# Fitting a minibinder to a LytTR-type protein

The surface covered by this 86-residue minibinder lay on an HTH LytTR-type domain-containing protein from Flavobacteriaceae. It had two parts: a long N-terminal helix, met by binder helices 3 and 4, and a C-terminal patch of hydrophobic side chains, aspartates and exposed backbone, met by helix 1 and the start of helix 4.

Target sequence: MELKNEKLAEEINALSKLNLNLSNYKDKISKKIEDDSLGLSDKDDSTTPKKRILTYLKDKLISIKVDEISFINTEHSITTICCLNGKKYTSNSSLDELYASLDKTLFFRANRQFVLSAKGIDEILRYGNNQLKIKTTPTSNNSIIISKNKASEFKKWLDM

Starting binder: SRHLRRILREMRRAVRLMRFLRGEEAVKRPEELTEQAANAKTVREVIQVVLEMLGEIFSQGKASRRVLYLMLELVDASQDFIRAAQ

Here is the predicted structure of the unmutated complex.
């Protein structure tokens, strides 16, 4: 019993030290993201861009935080916003209209049917002749193919 | 546990992205670390491996913004795992 309590105390202390190390890495990574954004003066303190997409679900206006979006697709003239948590919303706006309003450093137009958020990309597979197949999280119902002509642009965007 | 599954998912995503961007040599150590985390027996062991993973990825230098965001997700998942264990 005394040995069990001593062992538990050691484990709690060890986890606390590890958590501090994680926080130090978080700070280092966050600073590097800020530094790598080139033109640090372009990032005004007044706004982290808090972008929301307004859309209707039935007769109710819904506000969706842009940073919660995994991908947006259109199929049969229906535009659907799929969030990282798996929730889906239909939009009255076209995919073109939604993409026009989005931050292009965070979103990429993969093809006519799909706009991808950087956060939603899970896997990138070589596909056919110099094409790329994208798997998202959550998984899309349809395959997401980036054409040969756009694959180089996608890699540049992802590596940014 | 769901926390470990989340951590492994983020580690595997990072490996796949790094392989695509930088090739197989860049992922040799990250793949080893991912397997070590999958085989770990305690929360402490998992987090120790994650810290090595973060150090490895950060030391490679020109990590892309997408990789850096994945590292932040890995930190968040790891801190959640510690919180759940206390």
């Amino acid at each position: 019993m005394e040995l069990k309590n001593e062992k538990l105390a050691e484990e709690i202390n060890a986890l606390s030290k590890l958590n501090l190390n994680l926080s130090n890495y978080k700070d280092k990574i966050s600073k590097k993201i800020e530094d790598d954004s080139l033109g640090l003066s372009d990032k005004d303190d007044s706004t982290t861009p808090k972008k929301r997409i307004l859309t209707y679900l039935k007769d109710k206006l819904i506000s969706i935080k842009v940073d919660e979006i995994s991908f947006i697709n259109t199929e049969h003239s229906i535009t659907t916003i799929c969030c990282l948590n798996g929730k889906k919303y239909t939009s009255n706006s076209s995919l073109d209209e939604l993409y026009a309003s989005l931050d292009k450093t965070l979103f990429f137009r993969a093809n006519r049917q799909f706009v991808l958020s950087a956060k939603g990309i899970d896997e990138i597979l070589r596909y056919g002749n110099n094409q790329l197949k994208i798997k998202t999280t959550p998984t899309s119902n349809n395959s997401i193919i980036i054409s040969k002509n756009k694959a180089s642009e996608f890699k540049k965007w992802l590596d940014m | 546990s769901r926390h470990l599954r989340r951590i492994l998912r983020e580690m595997r995503r990072a490996v796949r992205l790094m392989r695509f961007l930088r090739g197989e040599e860049a992922v040799k150590r990250p793949e080893e670390l991912t397997e070590q985390a999958a085989n770990a027996k305690t929360v402490r062991e998992v987090i120790q491996v994650v810290l090595e993973m973060l150090g490895e990825i950060f030391s490679q230098g020109k990590a892309s913004r997408r990789v850096l965001y994945l590292m932040l997700e890995l930190v968040d998942a790891s801190q959640d795992f510690i919180r759940a264990a206390q």

All structures and binding effects here were computed, and only experiments could confirm them. Each variant was built on the best design so far and compared with it. Residues belong to the binder unless marked as the target's.

## Helix 1 and the long target helix

Given p.Arg22Ser + p.Leu51Ile + p.Ile82Phe, binding was expected to diminish. Ser22 in helix 1 lost the salt bridge to target Asp159. In helix 3, Ile51 no longer reached target Tyr25, which also lost its hydrogen bond to the binder's Gly55 backbone. Phe82 in helix 4 added contact with target Ser16, apparently too little to compensate.

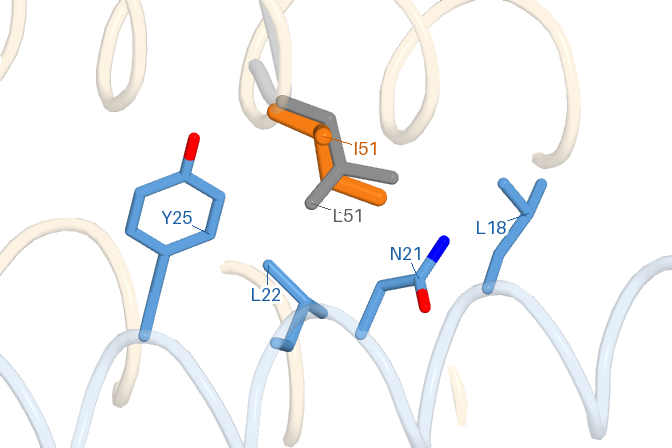
The p.Leu51Ile site, with the old side chain gray, the new one orange, and target Leu18, Asn21, Leu22 and Tyr25 blue. Dashes in these pictures mark polar contacts in a single prediction; the description keeps to bonds found in a majority of the models.

The p.Leu21Phe + p.Arg22Glu variant was predicted to bind about as well as the starting design. Phe21 still lay against target Lys155 and Leu158, but both substituted positions lost target Asp159, suggesting that the salt bridge was dispensable here.

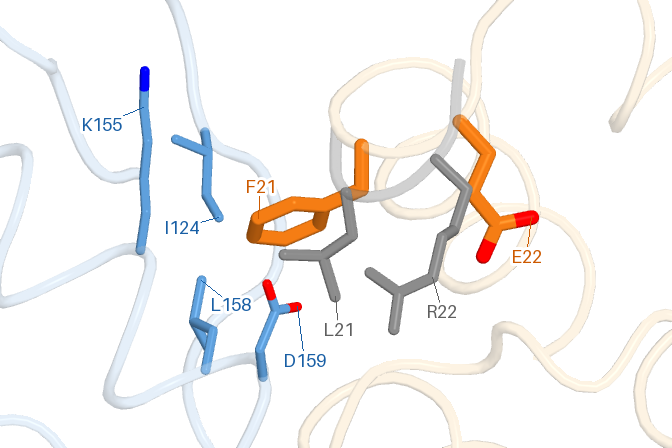
Substitutions p.Leu21Phe + p.Arg22Glu beside target Lys155, Leu158 and Asp159.

Against the target, p.Phe58Ala + p.Arg65Lys + p.Leu72Met performed on par with the start in the predictions. Ala58 gave up helix 3 contacts with target Tyr25, Lys28 and Ile29. Lys65 lost target Ser37 but kept the backbone hydrogen bond to target Met160, while Met72 preserved leucine's contacts.

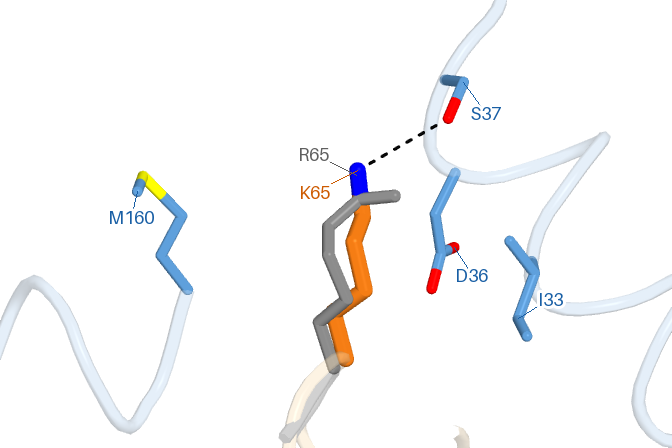
Substitution p.Arg65Lys near target Ser37 and Met160.

The computed verdict on p.Leu72Ala + p.Ala85Met was little change in affinity. In helix 4, Ala72 lost target Lys26 and only grazed target Ile29, and Met85 found no lasting partner. Bulk at position 72 seemed optional.

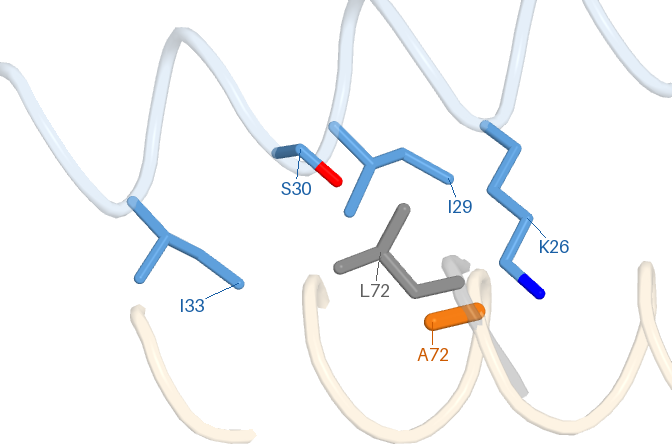
Substitution p.Leu72Ala facing target Lys26 and Ile29.

Swapping in p.Gly55Pro + p.Leu68Met left a binder predicted to be about equally good. Pro55 replaced the hydrogen bond to target Tyr25 with packing, and the flexible Met68 covered target Ile29, Lys32 and Ile33 as leucine had.

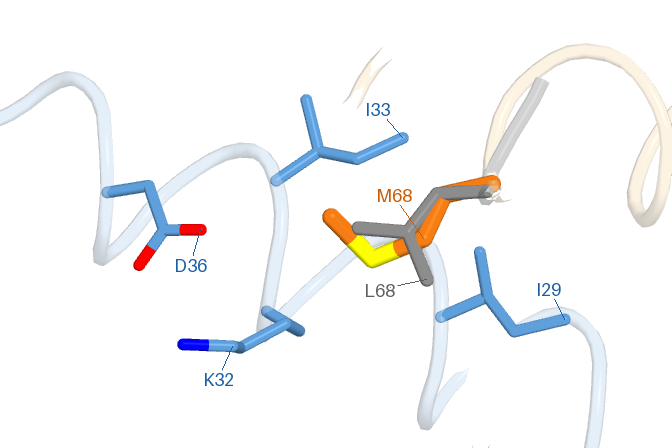
Substitution p.Leu68Met against target Ile29, Lys32 and Ile33.

## Around target Ile124 and Leu158

With p.Phe20Ile + p.Arg65Glu, the design was modelled as a far poorer binder. Phe20 had nestled among target Ile124, Leu132, Lys155 and Leu158, and Arg65 had touched target Ser37 and Met160. The variant could not be placed reliably, so no new contacts explained the result. Losing the ring or reversing the charge could each have contributed.

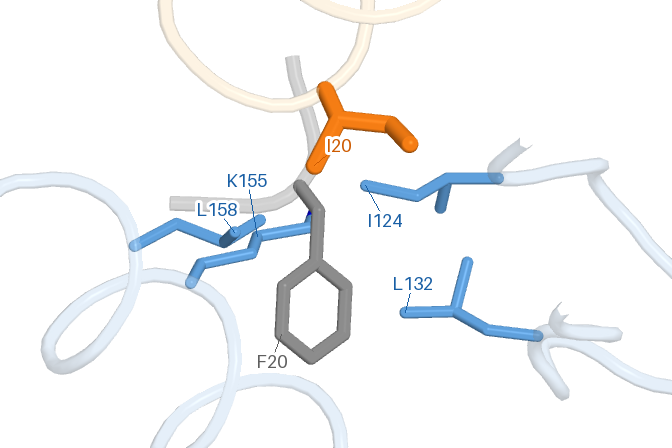
The p.Phe20Ile site with target Ile124, Leu132, Lys155 and Leu158.

Given p.Leu21Ile + p.Val75Phe, weaker binding was expected. Ile21 lost target Lys155, while Phe75 in helix 4 reached only valine's partners, target Leu22 and Lys26. Helix 3 lost a hydrogen bond to target Tyr25 and a contact with target Ile29, so the larger ring may have nudged the helices apart.

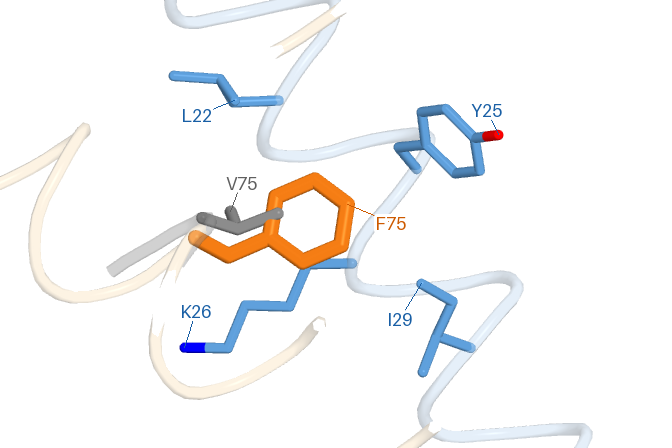
Substitution p.Val75Phe beside target Leu22 and Lys26.

The p.Leu17Lys + p.Lys62Arg variant was predicted to bind more avidly than the start. Lys17 in helix 1 traded packing against target Leu158 for a hydrogen bond to the backbone of target Ile121. In the loop before helix 4, where Lys62 had lacked a stable partner, Arg62 formed a salt bridge with target Asp159 and hydrogen-bonded to its backbone. Arginine's broad guanidinium group suits such double duty, although neither substitution was tested alone. Both were carried forward.

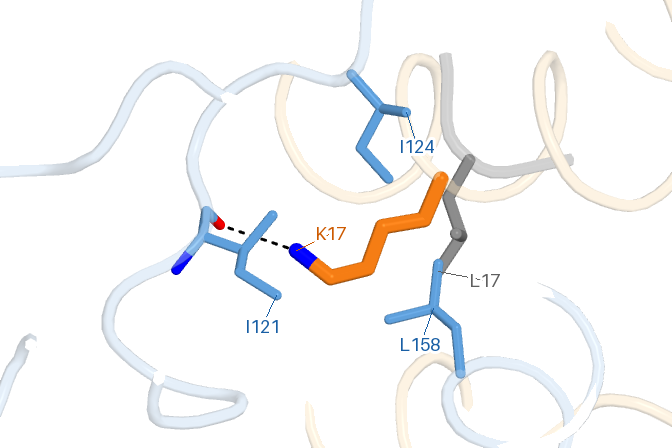
Substitution p.Leu17Lys near target Ile121, Ile124 and Leu158.

Against the target, p.Lys17Phe + p.Leu21Ile + p.Arg66His was computed to outperform that new design. Phe17 exchanged lysine's hydrogen bond for packing against target Ile121, Ile124 and Leu158, plausibly a better match for this nonpolar cluster. Ile21 retained leucine's partners. Near the start of helix 4, His66 kept arginine's packing and its hydrogen bond to the backbone of target Thr105, but dropped those to target Trp157 and Leu158. Arg13 and Ser64 gained bonds to the target backbone. The credit belonged to the combination, which became the best design so far.

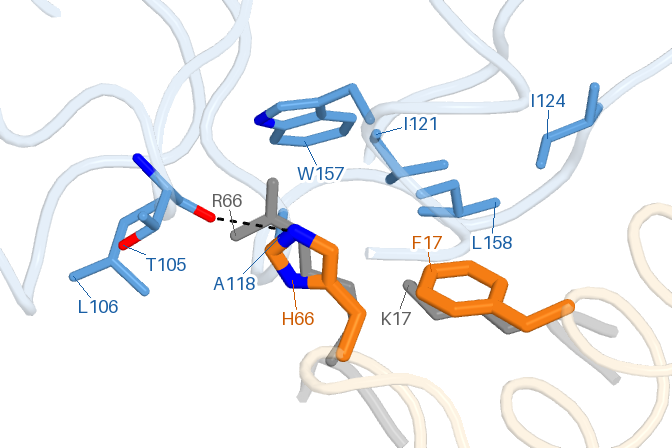
Substitutions p.Lys17Phe + p.Arg66His among target Thr105, Ile121, Ile124, Trp157 and Leu158.

## Position 20 and the start of helix 4

The prediction for p.Phe20Leu + p.Gln36Arg + p.Arg65Pro flagged a large affinity loss. Leu20 kept target Ile124 and Lys155 but lost target Leu132, Phe154 and Leu158, suggesting an underfilled pocket. Pro65 met target Leu106 in place of arginine's several glancing contacts. Position 36 in helix 2 had no stable partner before or after.

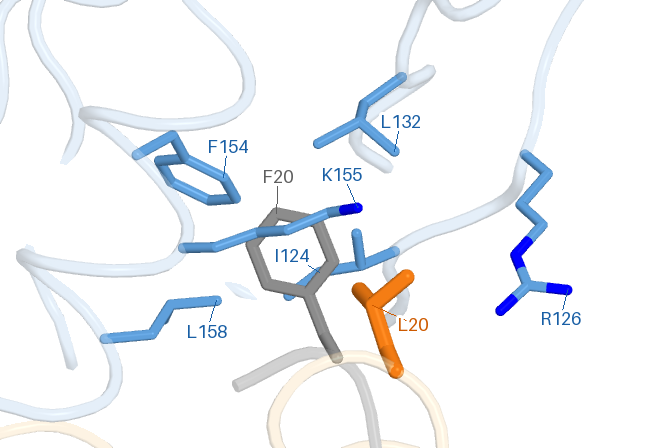
Substitution p.Phe20Leu amid target Ile124, Leu132, Phe154 and Leu158.

Swapping in p.Arg6Glu + p.Phe20Leu + p.Arg65Pro left a binder predicted to be much weaker. Leu20 shed the same contacts, Phe17 lost target Leu158, and Pro65 rested against target Thr105 and Met160. Position 6 did not engage the target, so suspicion fell on the recurring pair.

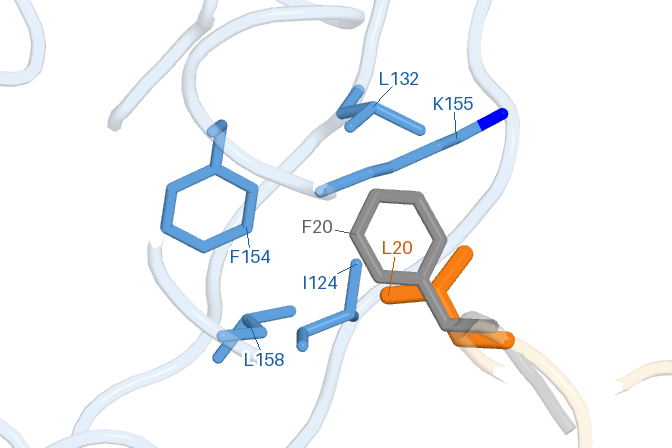
Substitution p.Phe20Leu with target Ile124, Lys155 and Leu158.

With p.Arg5Glu + p.Phe20Leu + p.Arg65Pro, the design was again expected to bind far more poorly. Position 5 made no lasting contact, Leu20 held only target Ile124 and Lys155, and Pro65 leaned on target Met160. Arg16 switched its salt bridge from target Asp122 to target Glu123, hinting that helix 1 had shifted.

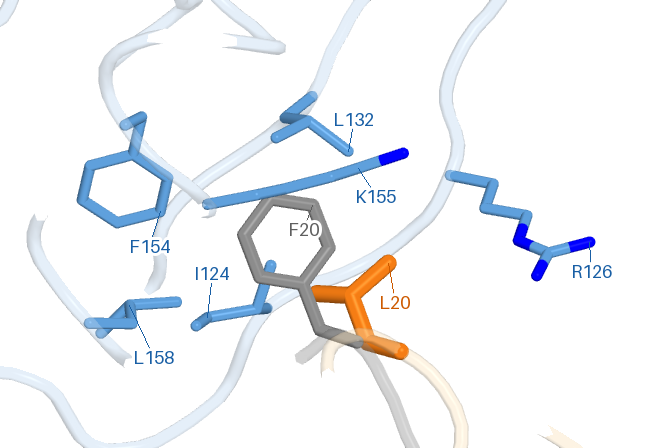
Substitution p.Phe20Leu near target Ile124, Arg126 and Leu132.

Given p.Arg2Pro + p.Gly55Ala + p.Arg65Pro, predicted binding fell sharply, even with Phe20 intact. Ala55 lost the hydrogen bond to target Tyr25, Pro65 only brushed target Met160, and position 2 stayed unengaged. Proline restricts the backbone and lacks an amide hydrogen, so either new proline might have altered its helix.

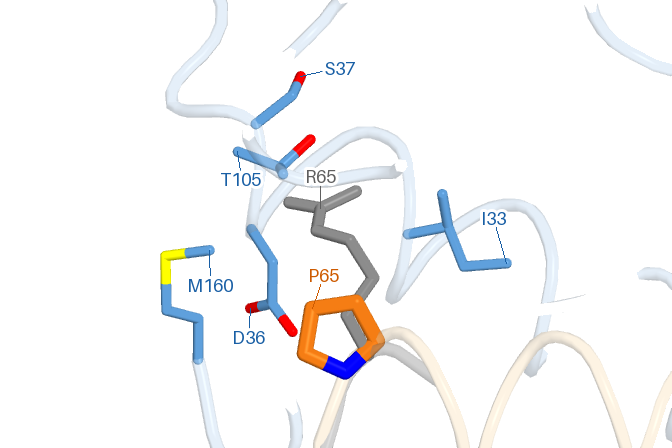
Substitution p.Arg65Pro near target Ser37, Thr105 and Met160.

The p.Arg2Pro + p.Arg65Pro variant was also predicted to bind much less avidly, so the loss did not require Ala55. Pro65 settled against target Met160, while Phe17 lost target Leu158 and Phe58 lost target Ile29. Arg65 had touched the target only lightly, which made backbone distortion there a plausible cause, though Pro2 could not be excluded.

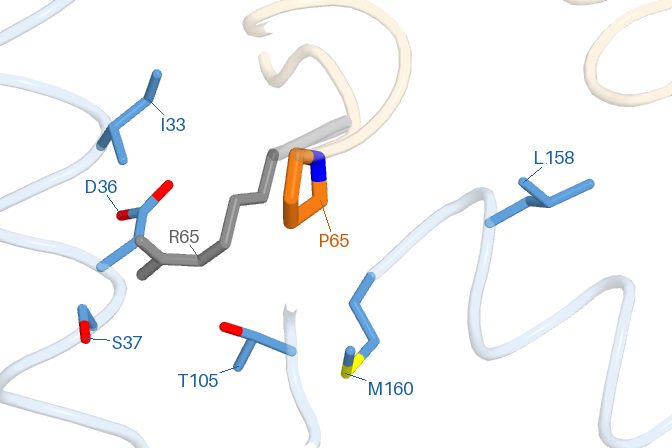
Substitution p.Arg65Pro with target Ile33, Leu158 and Met160.

Against the target, p.Phe20Leu + p.Arg65Pro + p.Glu73Asp was computed to perform far worse. Leu20 retained target Leu132 this time but still missed target Phe154 and Leu158. Pro65 met target Leu106, and neither acidic residue at position 73 made steady contact.

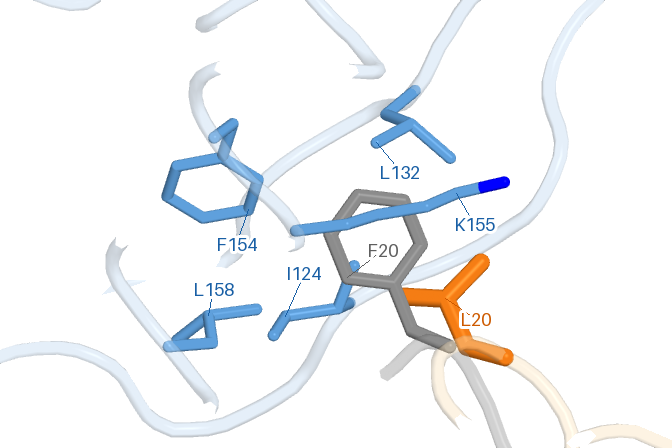
Substitution p.Phe20Leu beside target Leu132, Phe154 and Leu158.

## Across both target surfaces

The computed verdict on p.Gly55Ala + p.Tyr69Gly was essentially unchanged affinity. The hydrogen bond to target Tyr25 disappeared, and removing the ring from helix 4 left only faint contact with target Ile33. Phe58 gained packing against target Tyr25, perhaps offsetting these losses.

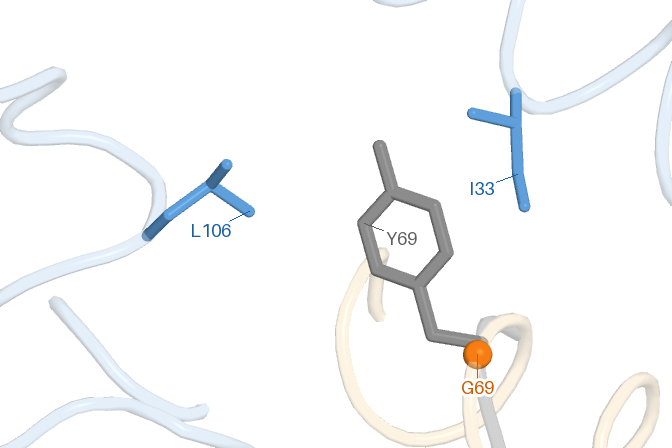
Substitution p.Tyr69Gly near target Ile33 and Leu106.

Swapping in p.Phe20Leu + p.Gln48Glu + p.Arg83Lys left a binder expected to be far weaker. Glu48 in helix 3 still touched target Leu18, and position 83 remained without a partner. Leu20 again lost target Leu132, Phe154 and Leu158, and His66 lost its bond to target Thr105. With no proline introduced, this strengthened the case for the ring at position 20, although the added charge at position 48 might also have mattered.

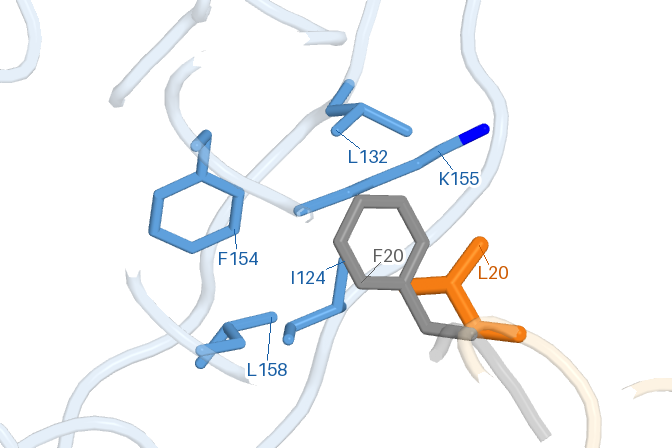
Substitution p.Phe20Leu among target Ile124, Leu132, Phe154, Lys155 and Leu158.

## The interface as a whole

The best design overall carried p.Leu17Phe + p.Leu21Ile + p.Lys62Arg + p.Arg66His. It was predicted to bind far better than the start, with a confidently modelled interface.

Final binder: SRHLRRILREMRRAVRFMRFIRGEEAVKRPEELTEQAANAKTVREVIQVVLEMLGEIFSQGRASRHVLYLMLELVDASQDFIRAAQ

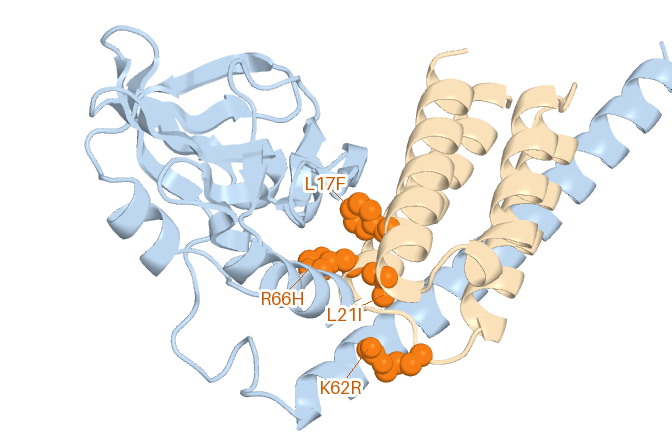
The final complex, with the target pale blue, the binder pale orange, and side chains that differ from the start as orange spheres.

The predictions favored aromatic coverage of the target's C-terminal patch, with Phe17 over target Ile121, Ile124 and Leu158, Phe20 reaching target Leu132 and Phe154, and a hydrophobic residue at position 21. Around this core, the best design placed hydrogen-bonding side chains: Arg62 at target Asp159, and Arg13, Arg16, Ser64 and His66 along exposed target backbone.

The long target helix was covered by nonpolar residues such as Leu51, Leu68 and Val75, flanked by salt bridges from Arg44 and Asp76. No variant altering that face improved predicted binding, although smaller residues at positions 58, 69 and 72 were tolerated.

The predictions argued most strongly against aliphatic replacements for Phe20 and against proline or glutamate at position 65, where arginine or lysine served. Combinations containing Pro2, Ile51 or Phe75 also fared poorly. Because every variant carried several substitutions, each of these preferences remained an inference.